# A nanobody on the MSP domain-containing protein of *Puccinia graminis* f. sp. *tritici*

Target, the MSP domain-containing protein: MVIPEVDWDGSPEFKATIEELINSGSWGNSQEYHFQNNPSTIEFAAGATVSPGPNPKQISITNKGNQNLEYLMRSQDRSKYLTFKLEPNHQDLIPGDAATVWVRFSEDG

Starting nanobody, numbered like the target sequentially along the chain: DVQLQASGGGSVQAGGSLRLSCVASQNIYSLNAIGWYRQVPGSQRERVALIILSTPNPAGSVEGRFTISRDNAKNSIYLQMNNLKPEDSAVYYCRAGSRRNYWGQGTQVTVSS

Structure prediction before any mutation:
């Protein structure tokens, strides 16, 4: 299976924007994960999980809930960020064997 | 892939207004970072305003003057630019991304004093 390409964003302005969102509470109810401290699957509310992927240097995020999952990731070296939505009953595979992940269910839907 | 077409640039005197539009070839509802950057030749692109998920994030230099919006039914992203200054002169690029980042071709904005 070919892992889809992902464009990590390390621009200073994007980093500052994302960090402001995390720190300001704009995300509402969100949870932070550190894969380096939790190498097994971590489940959070309503069927959303974060785990190591099936291949080396992958992170798997799965939404088995009934709401859109919104997440954002910081690379291990803390230099780059990603943001994603994940619909119910979908899985996303992201390059990276360690990252910090902030996760919430979307309030809009 | 998502294709993006930006338009609405032009020349305007300082204090004037312009509205930029960016039309996507596909549904933009699922895109997580959408908005506008600008670039002056010889410099890096800089953020002007993004909608990240559902939250607008204008750059401080344009806060209060520029408003970003989206119209999902029209697959469009807008930038309303008011009280334009010569320092706003640049090529403006729209961006949309989820797993991959897609960029439109730029539209030139020129603000004369």
């Amino acid at each position: 299976m070919v892992i889809p390409e992902v464009d990590w964003d390390g621009s200073p302005e994007f980093k500052a924007t994302i960090e402001e969102l995390i720190n300001s509470g704009s995300w509402g109810n969100s949870q932070e994960y550190h894969f380096q401290n939790n190498p097994s699957t971590i489940e959070f509310a309503a069927g959303a999980t974060v785990s190591p992927g099936p291949n080396p240097k992958q992170i798997s995020i799965t939404n088995k809930g009934n709401q859109n999952l919104e997440y954002l990731m910081r690379s291990q070296d803390r230099s780059k960020y990603l943001t994603f939505k994940l619909e119910p009953n979908h899985q996303d595979l992201i390059p990276g064997d360690a990252a910090t992940v902030w996760v919430r269910f979307s309030e809009d839907g | 892939d998502v294709q993006l077409q930006a338009s609405g640039g032009g020349s305007v005197q300082a204090g004037g207004s312009l509205r930029l539009s960016c039309v996507a070839s596909q549904n933009i509802y699922s895109l997580n970072a959408i908005g506008w950057y600008r670039q002056v030749p010889g410099s890096q692109r800089e953020r002007v305003a993004l909608i990240i998920l559902s939250t607008p994030n204008p750059a401080g230099s344009v806060e209060g003057r520029f408003t970003i919006s989206r119209d999902n039914a029209k697959n469009s992203i807008y930038l309303q630019m008011n009280n334009l200054k010569p320092e706003d002169s640049a090529v403006y690029y729209c961006r949309a991304g989820s797993r991959r980042n897609y960029w439109g071709q730029g539209t030139q904005v020129t603000v004369s004093s």

Everything said here about structure and binding is a computed prediction, and nothing has been measured.

## CDR3 and CDR1

The first step makes two mutations in the nanobody's CDR3, arginine 95 to valine and arginine 99 to lysine. The starting design is the template, and its computed pose is too uncertain to say what either arginine touches. The double mutant is predicted to bind worse, so both arginines stay. It has no reliable pose either, so no contact explains the drop. Lysine at least keeps the positive charge at 99, whereas valine removes the one at 95, but the two effects cannot be separated.

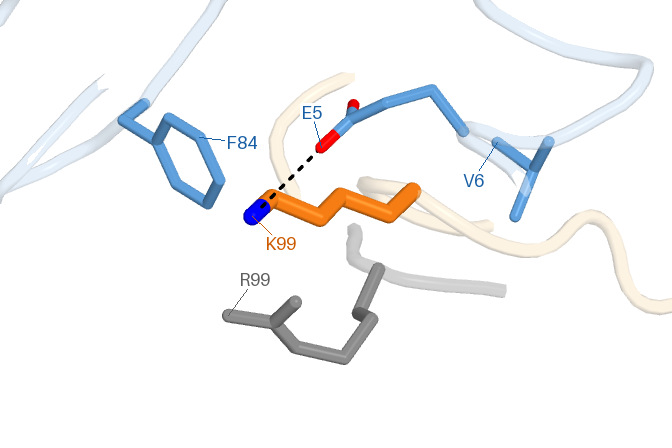
Arginine 99 to lysine, with the old side chain in gray, the new one in orange and target residues Glu5, Val6 and Phe84 in blue; the old binder is laid onto the new pose. Each close-up shows one of several predicted models, with close polar atoms joined by dashes; a bond that most other predictions lack is treated as absent in the text.

The next step combines two CDR1 mutations, tyrosine 29 to lysine and serine 30 to tryptophan, with arginine 99 to phenylalanine in CDR3. The template is unchanged, so the old contacts are still unknown. The triple mutant is a poorer predicted binder and is dropped. Its own placement is just as unsettled, and the contacts offer no reason. All that can be said is that this mixture of new charge and new aromatic bulk does not help as a set.

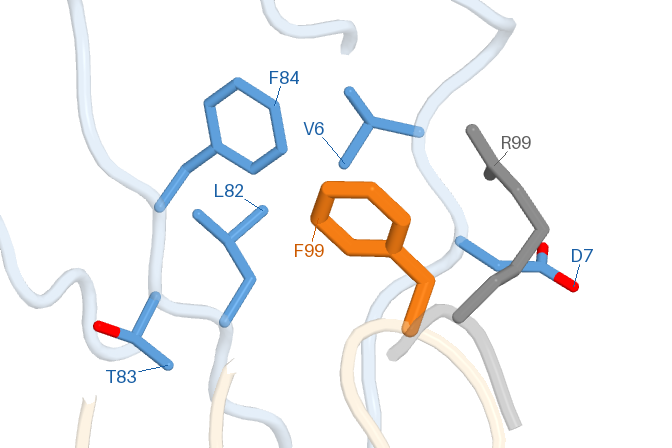
Arginine 99 to phenylalanine beside target residues Val6, Asp7, Leu82, Thr83 and Phe84, with the old binder laid onto the new pose.

The third step pairs asparagine 32 to threonine in CDR1 with leucine 50 to valine in CDR2. Neither old residue has a dependable contact to describe. This pair is predicted to bind better and becomes the template. A defined interface now appears. Thr32 hydrogen-bonds to both the backbone and the side chain of the target's Thr83 and rests against Phe84 and Lys85, while Val50 sits against Thr17. Threonine probably suits this strand because it is small and offers both a hydroxyl and a methyl group, though the two mutations share the credit.

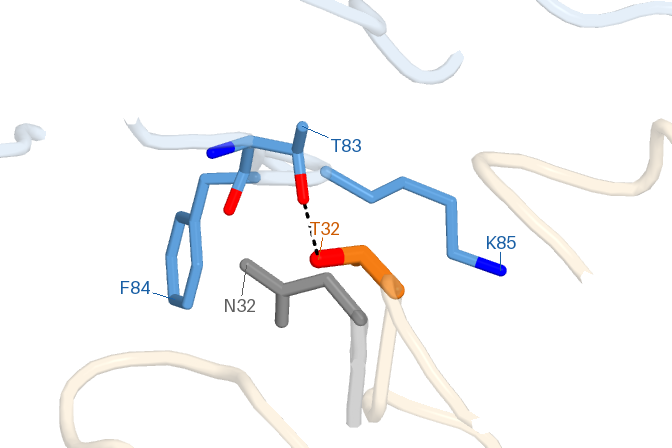
Asparagine 32 to threonine, near target residues Thr83, Phe84 and Lys85.

## CDR2 and its neighbors

With a pose to read, the next step changes three residues: isoleucine 52 to glutamate, leucine 53 to arginine and arginine 99 to tyrosine. In the template, Ile52 lies against the target's Thr17, Ile18 and Leu21. Leu53 covers Trp27, Glu70, Leu72 and Thr83, and its backbone hydrogen-bonds to Arg104. Arg99 forms a salt bridge with Asp92, hydrogen-bonds to the backbone of Pro4, pairs backbone to backbone with Asp7, and lies against Pro4, Val6 and Phe84. The triple mutant is expected to reduce affinity greatly, and the template stands. The defined pose is gone. A likely reason is that charge replaces two greasy side chains while the charge facing Asp92 disappears, but no single mutation can be blamed.

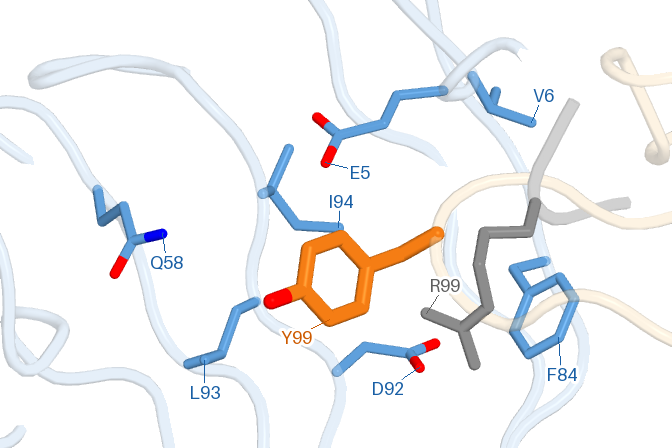
Arginine 99 to tyrosine, shown with target residues Glu5, Val6, Gln58, Phe84, Asp92, Leu93 and Ile94.

Three more mutations follow: tyrosine 29 to asparagine, serine 54 to methionine and threonine 55 to valine. The backbone of Tyr29 hydrogen-bonds to the target's Lys85, Ser54 only grazes Glu70, and Thr55 sits against Leu21. Together they make a poorer predicted binder, and none is kept. Asn29 now just brushes Lys85, and Met54 finds no lasting partner. Val55, by contrast, keeps Leu21 and adds Ser26 and Trp27. The loss of two backbone hydrogen bonds, from Tyr29 to Lys85 and from Leu53 to Arg104, may outweigh that gain.

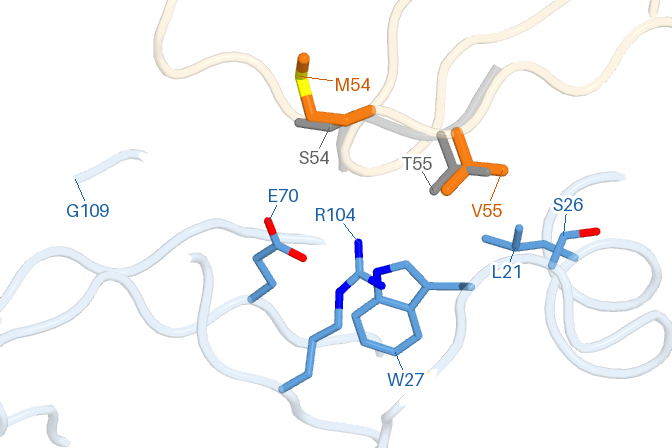
Threonine 55 to valine and serine 54 to methionine, with target residues Leu21, Ser26, Trp27, Glu70, Arg104 and Gly109.

Threonine 55 to valine returns in the next step, now alongside glycine 97 to arginine in CDR3. Thr55 still touches only Leu21, and Gly97 has no steady contact with the target. The pair is predicted to bind better, and both mutations pass into the template. Val55 again reaches Leu21, Ser26 and Trp27. Arg97 hydrogen-bonds to the backbone of Asp7 and lies along Phe14 and Leu82. Elsewhere, Tyr29 gains Asp108 and Asn101 gains a hydrogen bond to Asp9, while Ala33, Tyr37 and Trp103 each lose a contact. The simplest inference is that a long, polar arginine fills space that glycine left empty, but valine may contribute too.

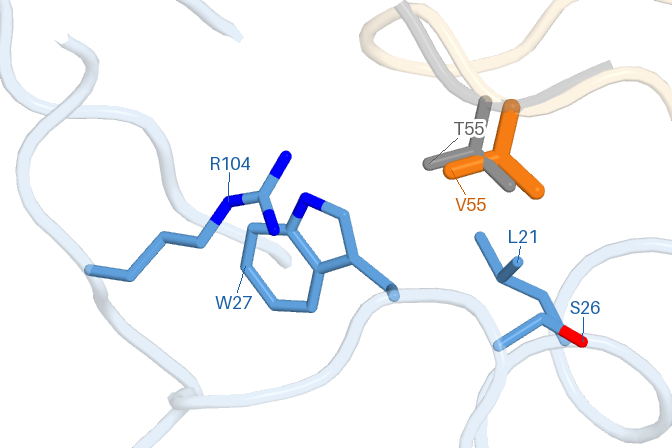
Threonine 55 to valine, near target residues Leu21, Ser26, Trp27 and Arg104.

## CDR1 and the start of the target chain

This step joins threonine 32 to phenylalanine with arginine 99 to tyrosine. Thr32 hydrogen-bonds to the backbone and side chain of Thr83 and rests on Thr83, Phe84 and Lys85. Arg99 keeps its salt bridge with Asp92 and its contacts around Pro4, Val6, Asp7 and Phe84. The double mutant is a far poorer predicted binder, and the template is unchanged. The pose can no longer be trusted. Phenylalanine is bulkier than threonine and has no hydroxyl, and tyrosine lacks arginine's charge, so either change could plausibly do harm.

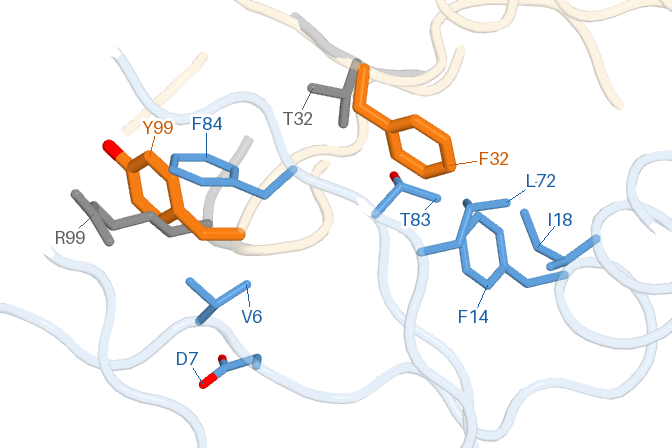
Arginine 99 to tyrosine and threonine 32 to phenylalanine, with the variant laid onto the earlier design's pose and target residues Val6, Asp7, Phe14, Ile18, Leu72, Thr83 and Phe84 drawn.

Next come alanine 33 to valine in CDR1 and asparagine 101 to glutamine in CDR3. Ala33 brushes Phe14 and Thr83, and Asn101 hydrogen-bonds to Asp9. The pair is expected to reduce affinity and is set aside. Val33 does settle against Phe14, but Gln101 makes no lasting contact. The lost hydrogen bond to Asp9 is a reasonable explanation, since glutamine has the same amide on a longer chain, though valine's part is untested.

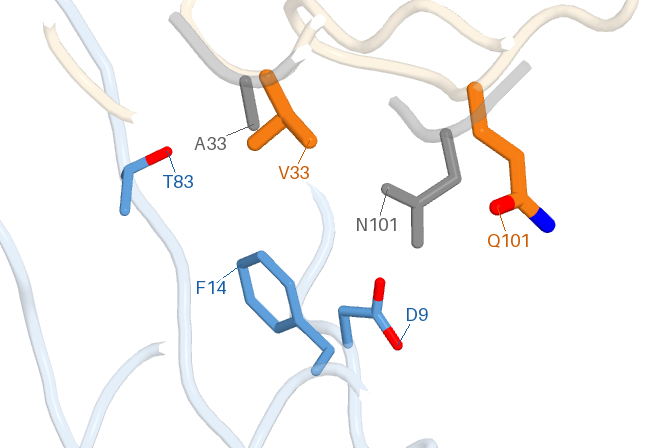
Alanine 33 to valine and asparagine 101 to glutamine, near target residues Asp9, Phe14 and Thr83.

A single mutation follows, arginine 95 to leucine. Arg95 forms a salt bridge with Asp9 and lies against Phe14. With leucine, the design is predicted to bind worse, so the arginine remains. Leu95 has no steady contact with the target, and the binder's Arg70 now sits near Lys85, a pairing of like charges. Here the mutation stands alone, and losing the charge opposite Asp9 is the likely cause.

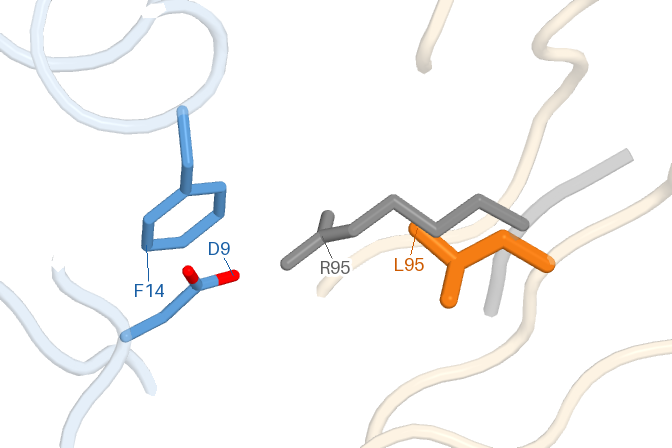
Arginine 95 to leucine, beside target residues Asp9 and Phe14.

Another single mutation takes asparagine 101 to serine. The asparagine's contact is its hydrogen bond to Asp9. The serine version is a better predicted binder and becomes the template. Ser101 keeps the bond to Asp9. Around it, Tyr37 regains a hydrogen bond to Thr17, Arg95 gains one to Ser11 and Arg97 gains one to the backbone of Thr83, while Tyr29 leaves Asp108. Perhaps the smaller side chain lets its neighbors settle more favorably.

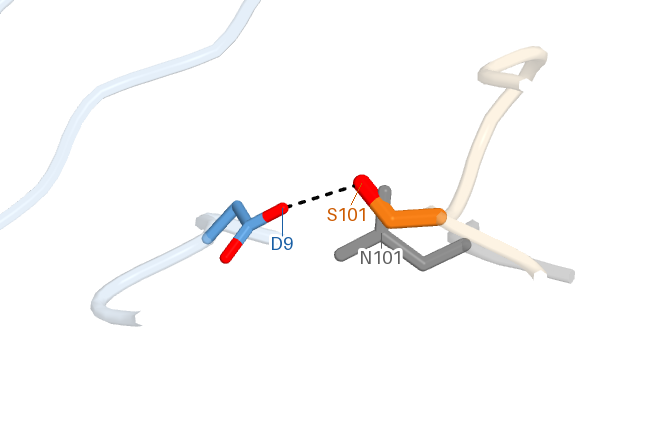
Asparagine 101 to serine, facing target residue Asp9.

## The rim of CDR2 and the center of the interface

The next two mutations are serine 54 to aspartate and proline 58 to tyrosine. Ser54 only skims Glu70, and Pro58 has no steady contact. The pair is predicted to bind far worse, and neither mutation is kept. Asp54 actually forms a salt bridge with Lys85, and Tyr58 brushes Glu20. Three hydrogen bonds vanish, however: those from the backbones of Tyr29 and Leu53, and the one from Tyr37 to Thr17. These losses may matter, but they do not fully explain so large a fall.

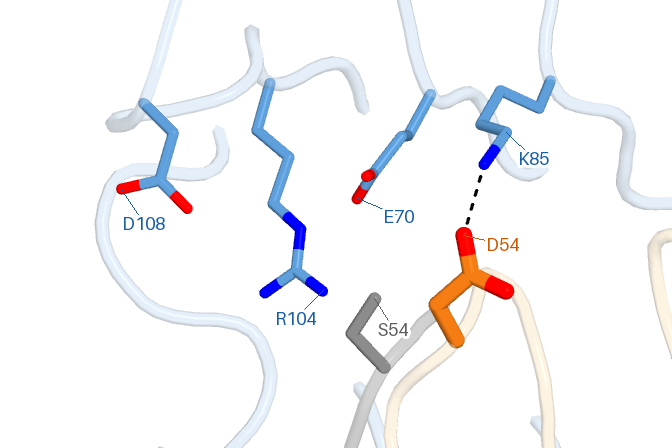
Serine 54 to aspartate, with target residues Glu70, Lys85, Arg104 and Asp108.

Three mutations come next: leucine 31 to phenylalanine, alanine 33 to aspartate and serine 98 to threonine. Leu31 has no lasting contact, Ala33 grazes Phe14 and Thr83, and Ser98 grazes Thr83 and Phe84. The triple mutant is expected to enhance affinity, and all three enter the template. Asp33 hydrogen-bonds to Thr83, while Phe31 remains without a steady contact and Thr98 still only grazes its neighbors. Arg45, in the framework, gains a salt bridge with Glu13, although Thr32 gives up its hydrogen bonds to Thr83. Asp33's new polar contact is a plausible benefit, but the three are not separated.

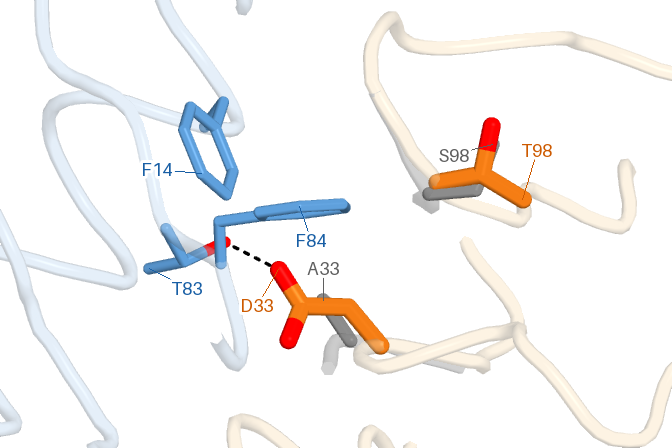
Alanine 33 to aspartate and serine 98 to threonine, near target residues Phe14, Thr83 and Phe84.

Isoleucine 52 to arginine and arginine 99 to glutamate are made together. Ile52 still lies on Thr17, Ile18 and Leu21, and Arg99 still bridges to Asp92. The double mutant is a much poorer predicted binder, and the template holds. No dependable pose survives. Arginine puts charge where isoleucine met a largely greasy surface, and glutamate would set negative against negative near Asp92. Both are likely faults, and they cannot be weighed apart.

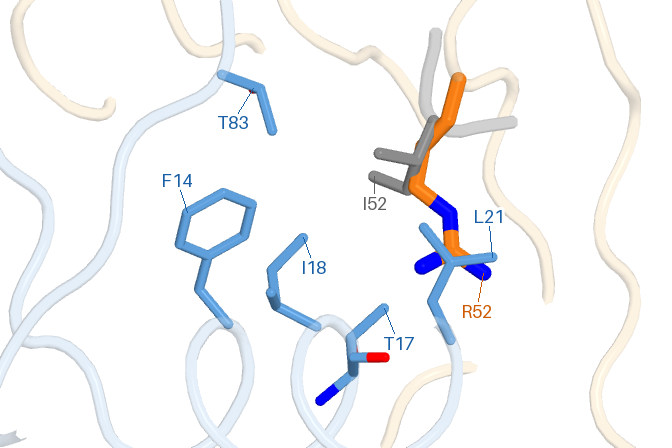
Isoleucine 52 to arginine, with the variant laid onto the earlier design's pose and target residues Phe14, Thr17, Ile18, Leu21 and Thr83 drawn.

Now serine 54 to aspartate is combined with arginine 95 to tryptophan and arginine 97 to serine. Ser54 brushes Glu70. Arg95 has its salt bridge with Asp9 and its contact with Phe14. Arg97 hydrogen-bonds to the backbones of Asp7 and Thr83 and to the Thr83 side chain, and rests on Leu82. This triple mutant is expected to reduce affinity sharply, and it is dropped. The pose shifts, Asp54 and Trp95 make no steady contact, and Ser97 only brushes Asp9. Losing two arginines beside an acidic stretch is a likely reason, with the shares unknown.

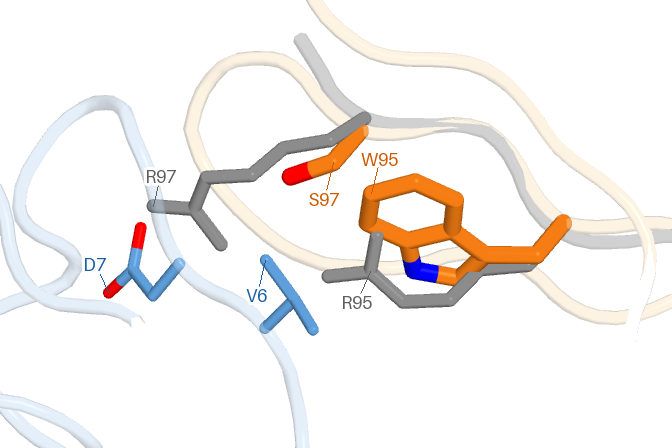
Arginine 97 to serine and arginine 95 to tryptophan, with the old binder laid onto the new pose and target residues Val6 and Asp7 drawn.

Serine 54 to aspartate and proline 58 to tyrosine are then retried on the newer template. As before, Ser54 barely meets Glu70 and Pro58 touches nothing steadily. The pair is again predicted to bind far worse, and the template is kept. This time Asp54 lies near Glu70 and Asp108, Tyr58 finds no partner, and Arg45 loses Glu13. Repulsion between like charges probably contributes, though tyrosine's effect remains unisolated.

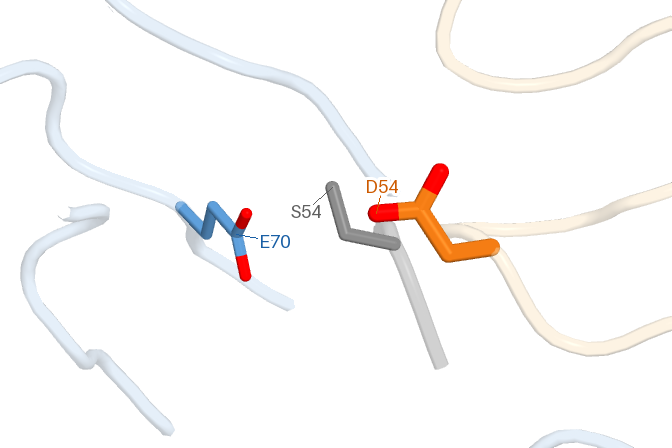
Serine 54 to aspartate, beside target residue Glu70.

## The tip of CDR3 and the floor of CDR2

This step changes arginine 95 to isoleucine and threonine 98 to phenylalanine. Arg95 bridges to Asp9 and lies against Phe14, while Thr98 only skims Thr83 and Phe84. The pair is a better predicted binder, and both mutations are carried forward. Ile95 has no steady contact, but Phe98 covers Met1, Ile3 and Pro4. Thr32 also recovers its hydrogen bond to Thr83. The new greasy contact probably more than repays the lost salt bridge, although isoleucine's own effect is unknown.

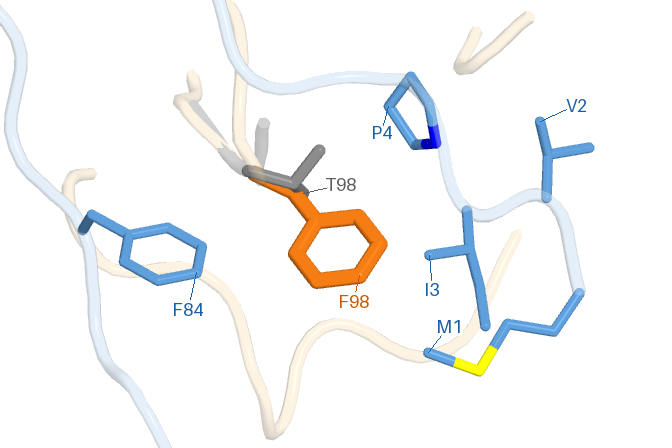
Threonine 98 to phenylalanine, with target residues Met1, Val2, Ile3, Pro4 and Phe84.

Leucine 53 to tryptophan and arginine 99 to methionine are tested together. Leu53 rests on Trp27, Glu70 and Thr83, with its backbone bonded to Arg104. Arg99 bridges to Asp92 and touches Ile3, Pro4, Val6 and Phe84. The double mutant is predicted to bind far worse, and neither change is kept. Its pose is no longer reliable. Tryptophan may be too large for leucine's place, and methionine cannot replace arginine's charge.

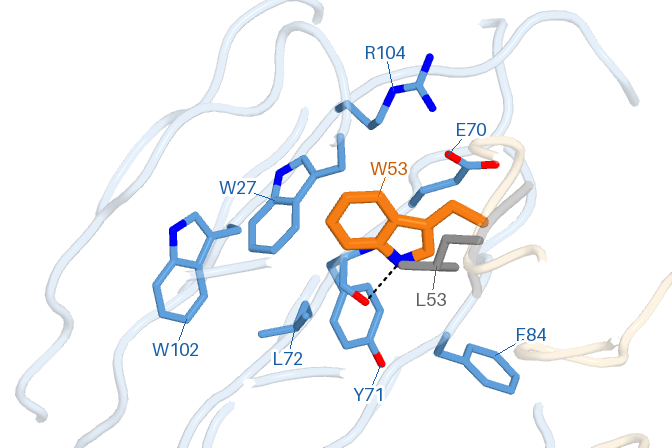
Leucine 53 to tryptophan, near target residues Trp27, Glu70, Tyr71, Leu72, Phe84, Trp102 and Arg104.

The last step is a single mutation, isoleucine 52 to glutamine. Ile52 contacts Thr17, Ile18 and Leu21. The glutamine version is a far poorer predicted binder, so isoleucine stays. Gln52 hydrogen-bonds to Thr17 and still touches it, but contact with Ile18 and Leu21 is gone. A polar side chain probably pays too much to be buried on this greasy patch, and one hydrogen bond does not make up for it.

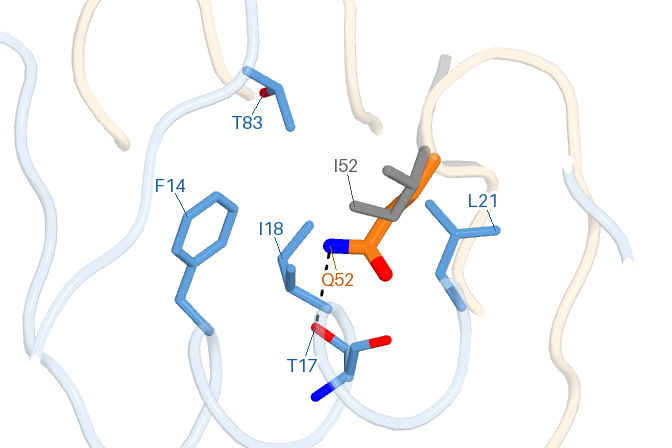
Isoleucine 52 to glutamine, with target residues Phe14, Thr17, Ile18, Leu21 and Thr83.

The best design is therefore the template set by the isoleucine 95 and phenylalanine 98 pair. It is predicted to bind far better than the starting nanobody, through a confidently placed interface.

Final nanobody: DVQLQASGGGSVQAGGSLRLSCVASQNIYSFTDIGWYRQVPGSQRERVAVIILSVPNPAGSVEGRFTISRDNAKNSIYLQMNNLKPEDSAVYYCIARFRRSYWGQGTQVTVSS

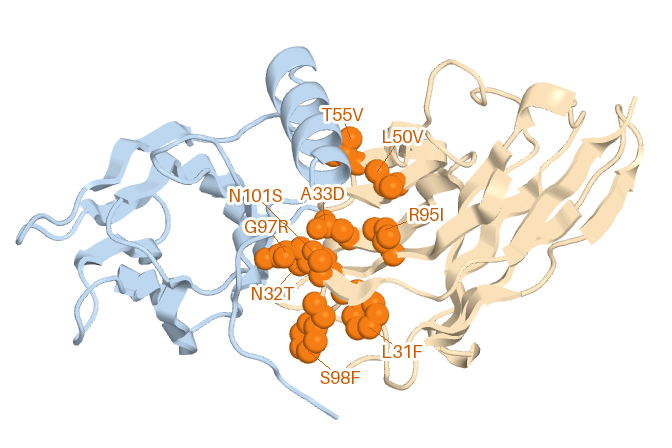
The whole final complex, with the target in pale blue, the binder in pale orange and the side chains that differ from the start as orange spheres.

## What this target wants from a binder

The predictions favor a greasy CDR2 floor. Position 52 has the clearest evidence: isoleucine suits Thr17, Ile18 and Leu21, glutamine alone is costly, and glutamate and arginine appear only in failed combinations. Leucine at 53 is best kept, since arginine and tryptophan both came in sets that lost the pose. Valine at 55 gains contacts, but it appears in one poorer and one better set. At 54, serine is the safer choice, as every set with aspartate did badly.

In CDR3, the predictions favor arginine at 99, facing Asp92. All its replacements accompanied poorer designs, though never alone. Arginine at 97 suits Asp7 and Thr83, phenylalanine at 98 suits Met1, Ile3 and Pro4, and a short serine at 101 suits Asp9. Position 95 depends on context: leucine alone was unfavorable, yet isoleucine was accepted alongside Phe98.

In CDR1, small polar residues at 32 and 33 suit Thr83. The framework residues Arg45 and Arg47 form salt bridges with Glu13 and Glu20, and were never varied. The broad lesson is to meet the target's acidic residues with arginine, cover its greasy patches with well-fitted greasy side chains, and avoid burying charge in CDR2 or adding negative charge near Glu70 and Asp108.